A leucine, set between a proline and a cysteine in a target loop, lies at the heart of this site. The target is a bacterial cytoplasmic protein, or possibly one domain of it, and the binder is a nanobody. All structures and binding effects here are a prediction model's educated guesses, not measurements.

Target: MVIYDPEYLQQAHRASIFHKTQIEQSDICGCFYCLGIFYPDGILEWTDQENSAGETAWCPLCAMDAVIGSASGFPVTDRGFLIQMNAKWFSSDDDDETDE

Starting nanobody: EVQLVESGGGVVQPGGSLRLSCAASGFTLSDYLMYWYRQAAGIERELIASINSRGGTAYVDSVKGRFTISRDNSENTMYLQMNSLRAEDTGLYYCARLGVKGLRLRRRHKRPKLYWGQGTLVTVSS

Predicted complex (target, then binder):
Amino acid sequence: MVIYDPEYLQQAHRASIFHKTQIEQSDICGCFYCLGIFYPDGILEWTDQENSAGETAWCPLCAMDAVIGSASGFPVTDRGFLIQMNAKWFSSDDDDETDE
Amino acid sequence: EVQLVESGGGVVQPGGSLRLSCAASGFTLSDYLMYWYRQAAGIERELIASINSRGGTAYVDSVKGRFTISRDNSENTMYLQMNSLRAEDTGLYYCARLGVKGLRLRRRHKRPKLYWGQGTLVTVSS
Repeated sequence: MVIYDPEYLQQAHRASIFHKTQIEQSDICGCFYCLGIFYPDGILEWTDQENSAGETAWCPLCAMDAVIGSASGFPVTDRGFLIQMNAKWFSSDDDDETDE
Repeated sequence: EVQLVESGGGVVQPGGSLRLSCAASGFTLSDYLMYWYRQAAGIERELIASINSRGGTAYVDSVKGRFTISRDNSENTMYLQMNSLRAEDTGLYYCARLGVKGLRLRRRHKRPKLYWGQGTLVTVSS
């Protein structure tokens, strides 16, 4: 399994926001929250409409703003990449968000 | 009490079809983002399909075109129609509900809690 440097993962995080044009140029997308891999045409909703740098995709599967497109140059279909991004950005120690 | 009960699993040959059901109680299914996950032996559960409160559906690339998620709000039940089944589709299939309502999650926040069913076994074998 490829082990990614923390700085590489930090750079990849920047590709998860303000990225509508890049997503539209991508062949495939990955989500580092749910680890789903999907085609860009499956994206249903966007946020950050007021940002001049562009809009941000909501993951169509899990609704997290954790989508990276292949046009970023990051290995979005490598499960190991998505897992390491997940571990860096989402802590399981604080899973307490619920309506109930 | 939130409850999710899956059914419809079984043994089927490659190329075959199954329809899974997820009966929900203790909440209104259409108010929440709902999921189907699957788990093959020796690996982590993987999200394969979702349906949001507005009825929008999404699929991972490995099942898109073969699986269809749907719901019947009058029966408070979600479905997964699985067609063109392959050996790699074998596993335990779980329905899950997101612990918060609606479509929107705050990014970089804590993991949302999921509520799980017990799972239903799908075996695709020749």

Numbering runs sequentially along each chain, not by an antibody scheme. The nanobody's CDR2 and framework meet that target leucine, L61, while CDR3 reaches the target's acidic tail. Each candidate is built from and compared with the template, the best design so far. Edits are always in the binder.

## R108S and H111 in place of R111

Is the candidate with R108S and R111H predicted to outperform the starting template? Yes, it is.

In CDR3, R108 only grazes target F90, and S108 has no lasting contact. R111 lies against target Y33 and D95 and hydrogen-bonds to N86 and the F90 backbone. H111 keeps that backbone bond, bonds to target Y33 and rests on F90 and S92. A compact ring may suit this aromatic patch, though neither edit is tested alone. Binder K101 and K113 lose backbone bonds to the tail. Both edits enter the template.

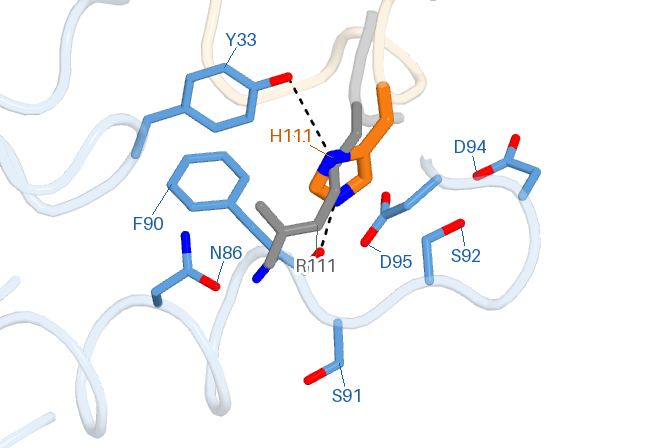
R111H near target Y33, N86, F90 and S92, with the old side chain gray, the new one orange and target residues blue. Dashes in these pictures mark polar contacts in a single prediction; the discussion ignores those that don't recur across predictions.

## R107H

Does R107H reduce predicted binding? Yes, it does.

R107 in CDR3 forms a salt bridge with target D65 and hydrogen-bonds to H13 and S16. Histidine is shorter and mostly uncharged, so it probably cannot sustain this network. The candidate has no reliable placement, and R107 stays.

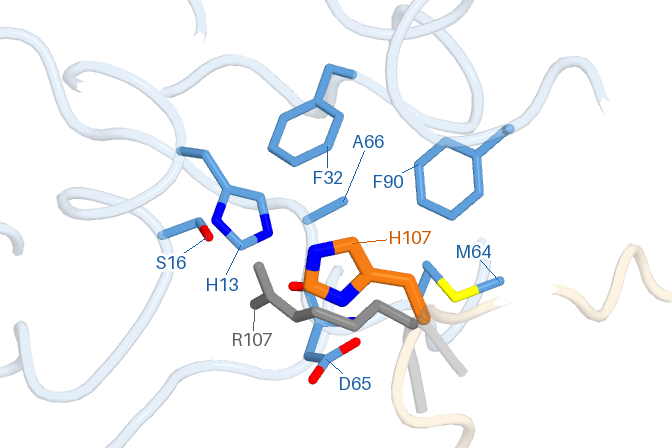
R107H beside target H13, S16, D65 and F90.

## S50V

If built, would the S50V candidate beat the template? Probably not; it is predicted to fall far short.

S50 in CDR2 hydrogen-bonds to the backbone of target P60 and L61. Valine has no hydroxyl and adds a branch in what may be a tight space. No dependable complex emerges.

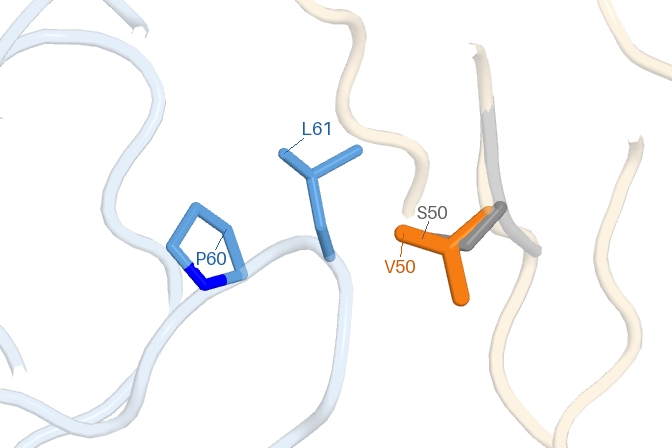
S50V, overlaid on the earlier pose, with target P60 and L61.

## S50Y

Is modelled binding lower or higher after S50Y? Much lower.

Tyrosine has a hydroxyl, but at the end of a large ring, presumably too far out to replace serine's bonds to the target backbone. Its own contacts remain uncertain.

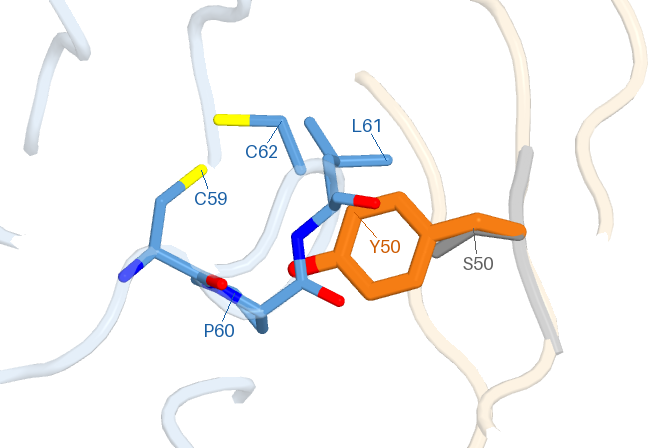
S50Y, overlaid on the earlier pose, with target C59, P60, L61 and C62.

## R97E and L114K

What verdict describes the predicted effect of R97E with L114K? Decline, and a steep one.

In the template's CDR3, R97 only brushes target D99, and L114 has no stable contact. Glutamate may be repelled by the acidic tail, or lysine may unsettle the binder's loop. The candidate cannot be placed reliably, and neither edit can be singled out.

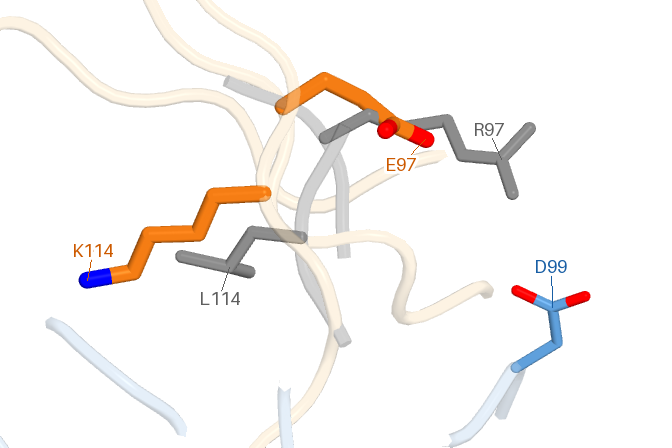
R97E and L114K with target D99.

## L105N

Does L105N improve predicted binding? No, it makes it far worse.

L105 in CDR3 rests against target M64 and forms a backbone hydrogen bond with A63. Asparagine could keep that bond in principle, so lost hydrophobic packing is the likelier cause, though no trustworthy structure confirms it.

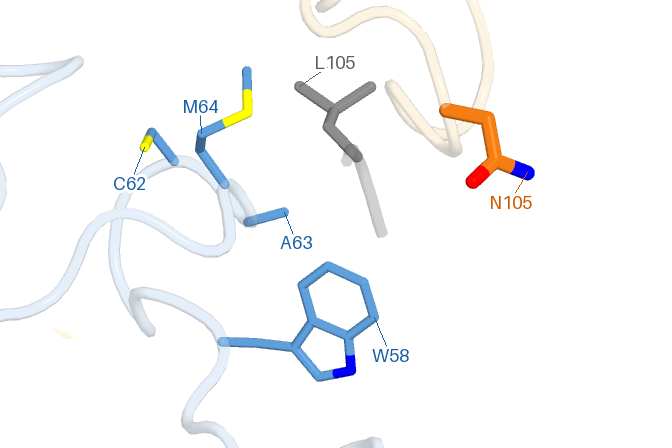
L105N, overlaid on the earlier pose, with target W58, A63 and M64.

## L105S

Is it fair to expect the L105S candidate to outperform the template? No, it underperforms by a wide margin in the prediction.

Serine offers target M64 little of leucine's nonpolar surface, and again no convincing complex forms. The two polar replacements together suggest that this position needs a hydrophobic side chain.

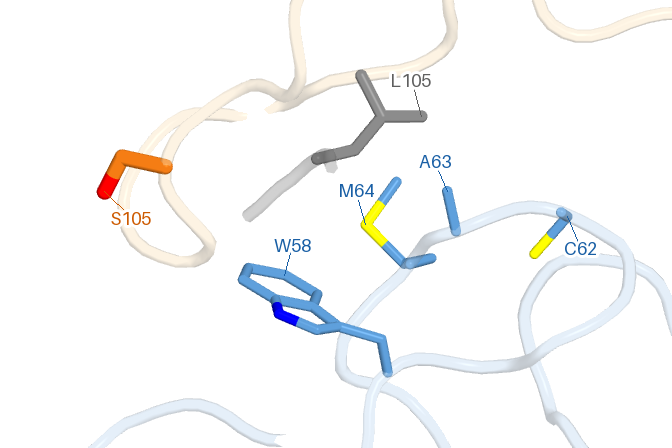
L105S, overlaid on the earlier pose, with target W58, A63 and M64.

## R54Y

Does R54Y reduce computed binding? Yes, sharply.

R54 in CDR2 makes a salt bridge with target E45. Tyrosine cannot supply the positive charge, which plausibly explains the drop. Where this candidate would sit is unclear.

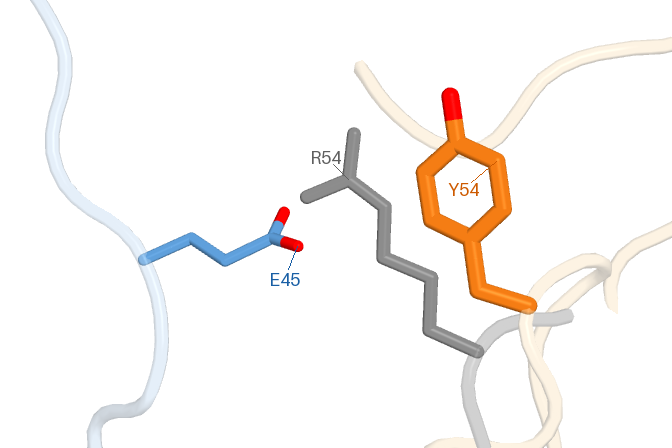
R54Y with target E45.

## A58L

Would a nanobody carrying A58L beat the template? Probably not; it is expected to trail far behind.

The small methyl group of A58 in CDR2 already meets target P60 and L61. Leucine is also hydrophobic, but its bulk probably crowds the loop. The model finds no secure fit.

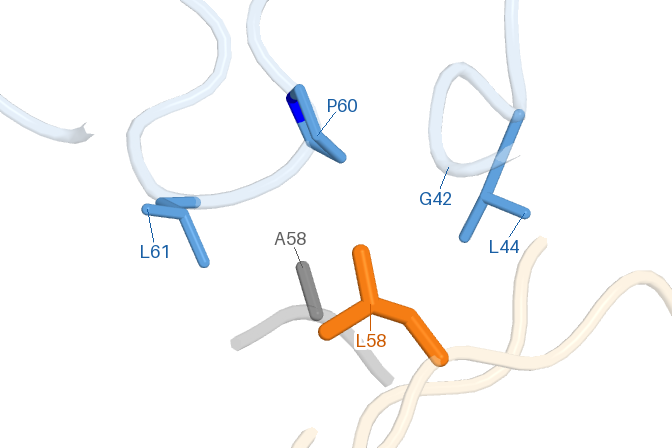
A58L with target G42, L44, P60 and L61.

## R104G

Is predicted binding lower or higher after R104G? Much higher.

R104 in CDR3 forms a salt bridge with target E45 and lies on W58, whereas glycine only skims W58 and A63. Elsewhere, binder Y35 gains a hydrogen bond to the target C62 backbone, binder L33 moves from target C62 to A63, and binder L47 from target C34 to C62. Binder D61 loses its backbone bond to target I37. Glycine's size or flexibility may let the interface settle, outweighing the lost salt bridge. R104G joins the template.

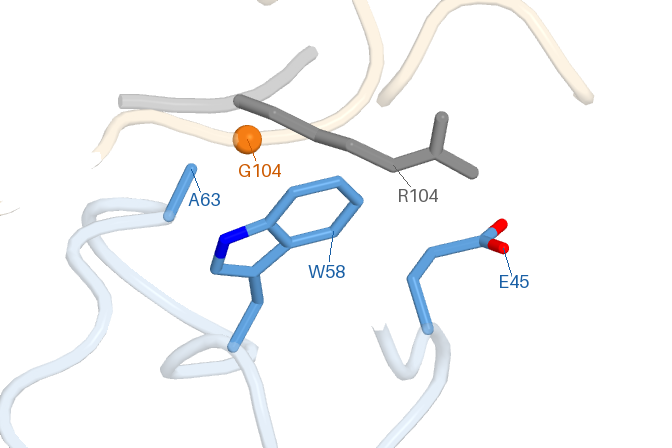
R104G with target E45, W58 and A63.

## G104I and R106K

What is the predicted consequence of G104I with R106K? Decline, by a large margin.

I104 just reaches target A63. R106 forms salt bridges with target D48 and D65 and a hydrogen bond with T47, while K106 merely grazes M64. The contacts of binder L33, Y35, L47 and D61 also revert to their state before R104G. Added bulk, the loss of arginine's broad bonding group, or both could be responsible.

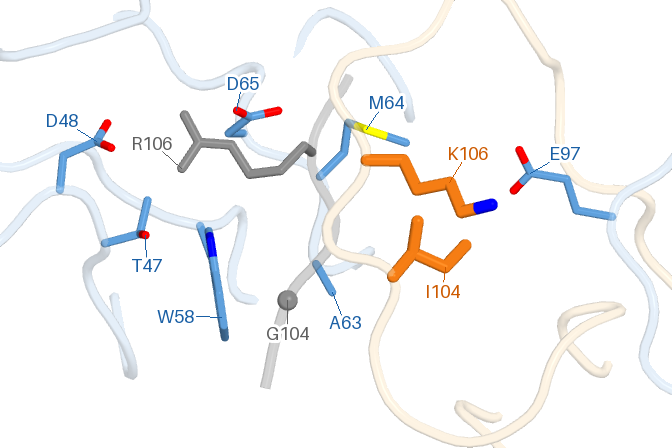
G104I and R106K with target T47, D48, A63, M64 and D65.

## G104V and H111N

Do G104V and H111N improve modelled binding? No, they make it much worse.

Valine adds a stiff branch where glycine skims target W58 and A63. Asparagine replaces a histidine that bonds to the target F90 backbone. With paired edits and no reliable structure, the cause stays open.

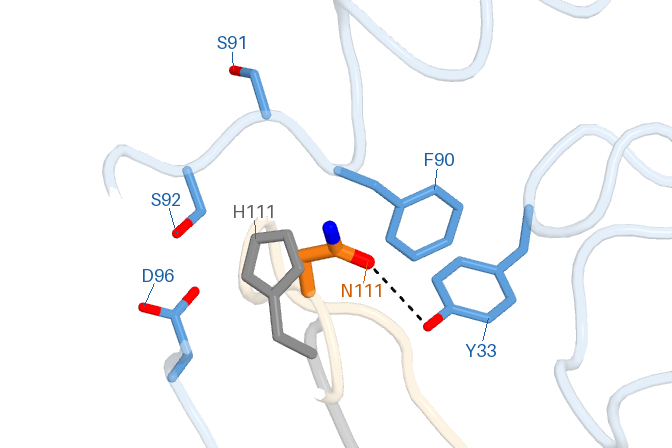
H111N with target Y33, F90 and S92.

## R106V

Is the R106V candidate predicted to outperform the template? No, it underperforms badly.

Valine cannot reproduce arginine's bonds to target T47, D48 and D65, and no credible placement results. This edit stands alone, so it supports the inference that R106 matters in its own right.

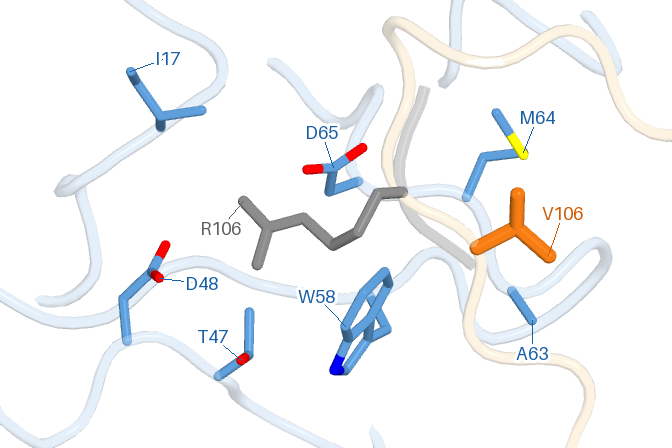
R106V with target T47, D48 and D65.

## L98D

Does L98D reduce predicted binding? No, it increases it.

Neither residue at this CDR3 position holds a steady target contact, but the nanobody shifts. Binder L33, L47 and D61 regain contacts with target C62, C34 and the I37 backbone, respectively. Binder L33 leaves target A63, and binder Y35 and N52 lose hydrogen bonds to target C62 and E45. These exchanges do not explain the gain, which may come indirectly from loop shape. L98D is carried forward.

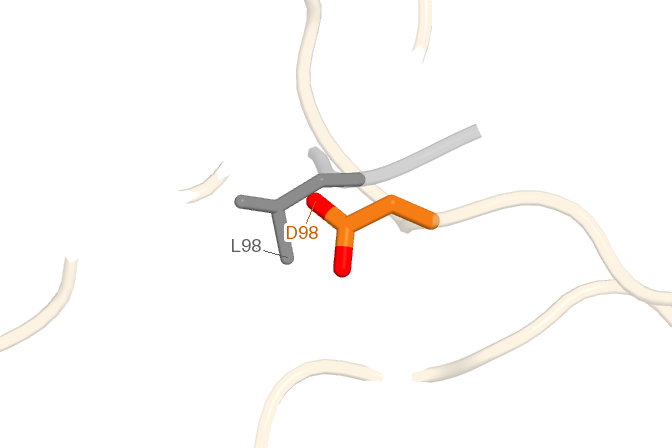
L98D, with no target residue near enough to draw.

## L33W

Assuming it were made, would the L33W candidate beat the template? Probably not; its predicted binding is far weaker.

L33 in CDR1 touches target C62, while tryptophan spreads over P60 through A63. However, binder R106 loses a backbone bond to target D65, and binder R107 and K64 lose packing against target W58 and Y39, although binder L105 gains contact with D65. The large ring seems to add local contact at its neighbours' expense.

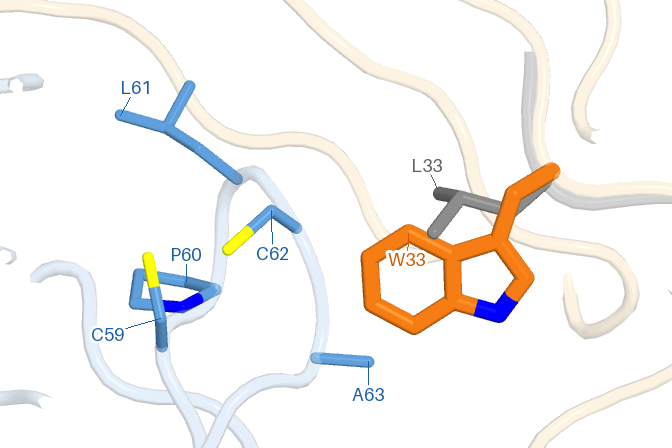
L33W with target P60, L61, C62 and A63.

## S50D

Is computed binding lower or higher after S50D? Far lower.

Serine can donate a hydrogen bond to the backbone at target P60 and L61. Charged aspartate cannot, and it is costly to bury. Like valine and tyrosine, it yields no dependable complex, suggesting a need for a small hydroxyl side chain.

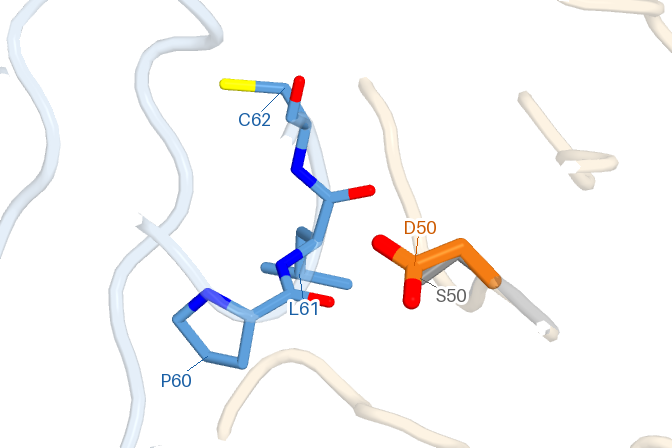
S50D, overlaid on the earlier pose, with target P60, L61 and C62.

## K113H

Which word sums up the predicted effect of K113H? None, essentially.

K113 in CDR3 makes only glancing contact with target D96, T98 and D99, and histidine makes none that persists. There is apparently little to lose. The template keeps K113.

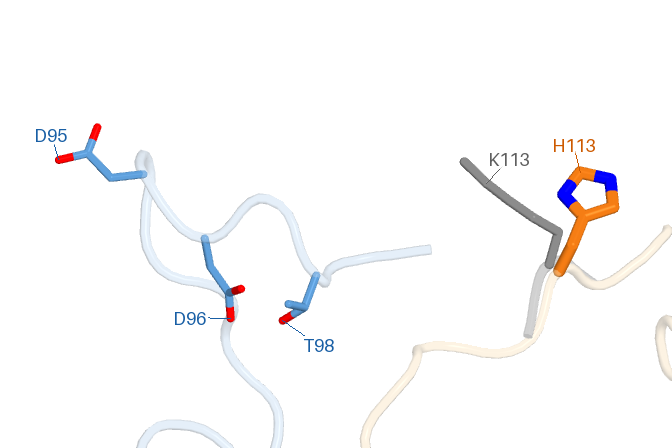
K113H with target D95, D96 and T98.

## Y115R

Does Y115R improve expected binding? No, it makes it much worse.

Y115 in CDR3 lies against target E100 and hydrogen-bonds to it. Arginine gives up both contacts and scarcely reaches target D99, while binder K64 loses its packing against target Y39. A complementary charge seems a poor substitute for a well-placed ring and hydroxyl.

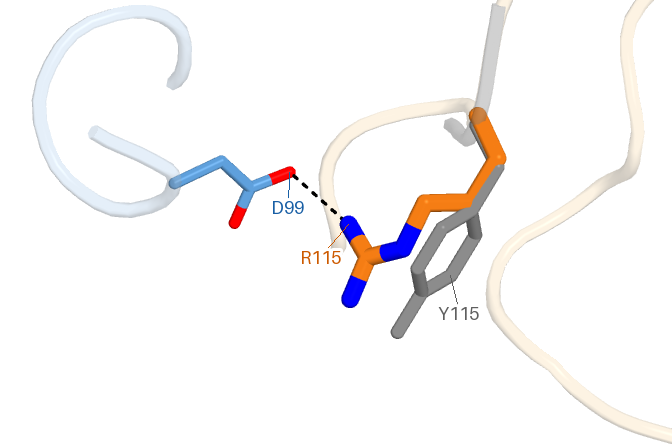
Y115R with target D99, the old binder overlaid on the new pose.

## The resulting design

The best design carries L98D, R104G, R108S and R111H. It is predicted to bind far better than the start, with a confidently modelled interface.

Final nanobody: EVQLVESGGGVVQPGGSLRLSCAASGFTLSDYLMYWYRQAAGIERELIASINSRGGTAYVDSVKGRFTISRDNSENTMYLQMNSLRAEDTGLYYCARDGVKGLGLRRSHKHPKLYWGQGTLVTVSS

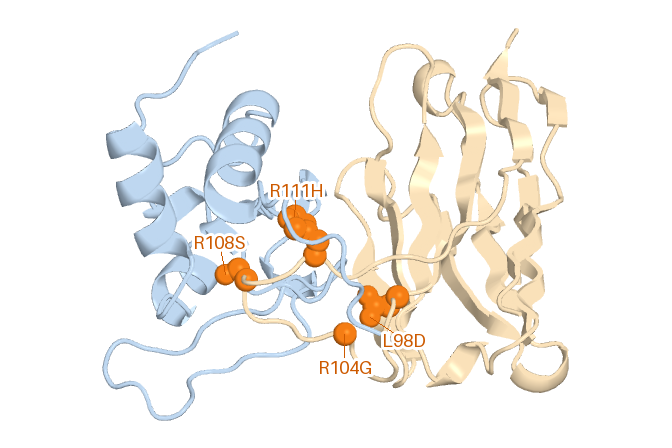
The whole final complex, with the target pale blue, the binder pale orange and side chains that differ from the start as orange spheres.

## What this target wants

The predictions favor a close fit around target P60, L61 and C62. The binder supplies a small hydroxyl at S50, a small nonpolar group at A58 and moderate hydrophobic bulk at L33 and L47. Nearby, binder R54 provides positive charge for target E45. Framework D61 and K64 meet target I37, Y39 and D41, though they, like L47, are untested.

In CDR3, the predictions favor glycine at 104, a hydrophobic L105, and arginines at 106 and 107. In the final pose, L105 rests on target W58, R106 bonds through its backbone to target A63 and D65, and R107 makes the salt bridges to target D48 and D65. Binder S108 and H111, favored as a pair, both meet target F90, and binder Y115 holds target E100. Binder D98 appears to help without steady contact.

The predictions argue against larger side chains around the central target loop, polar replacements for binder L105, and removing the arginines that pair with target acids. They also warn against trading an established contact for positive charge simply because the target's tail is acidic.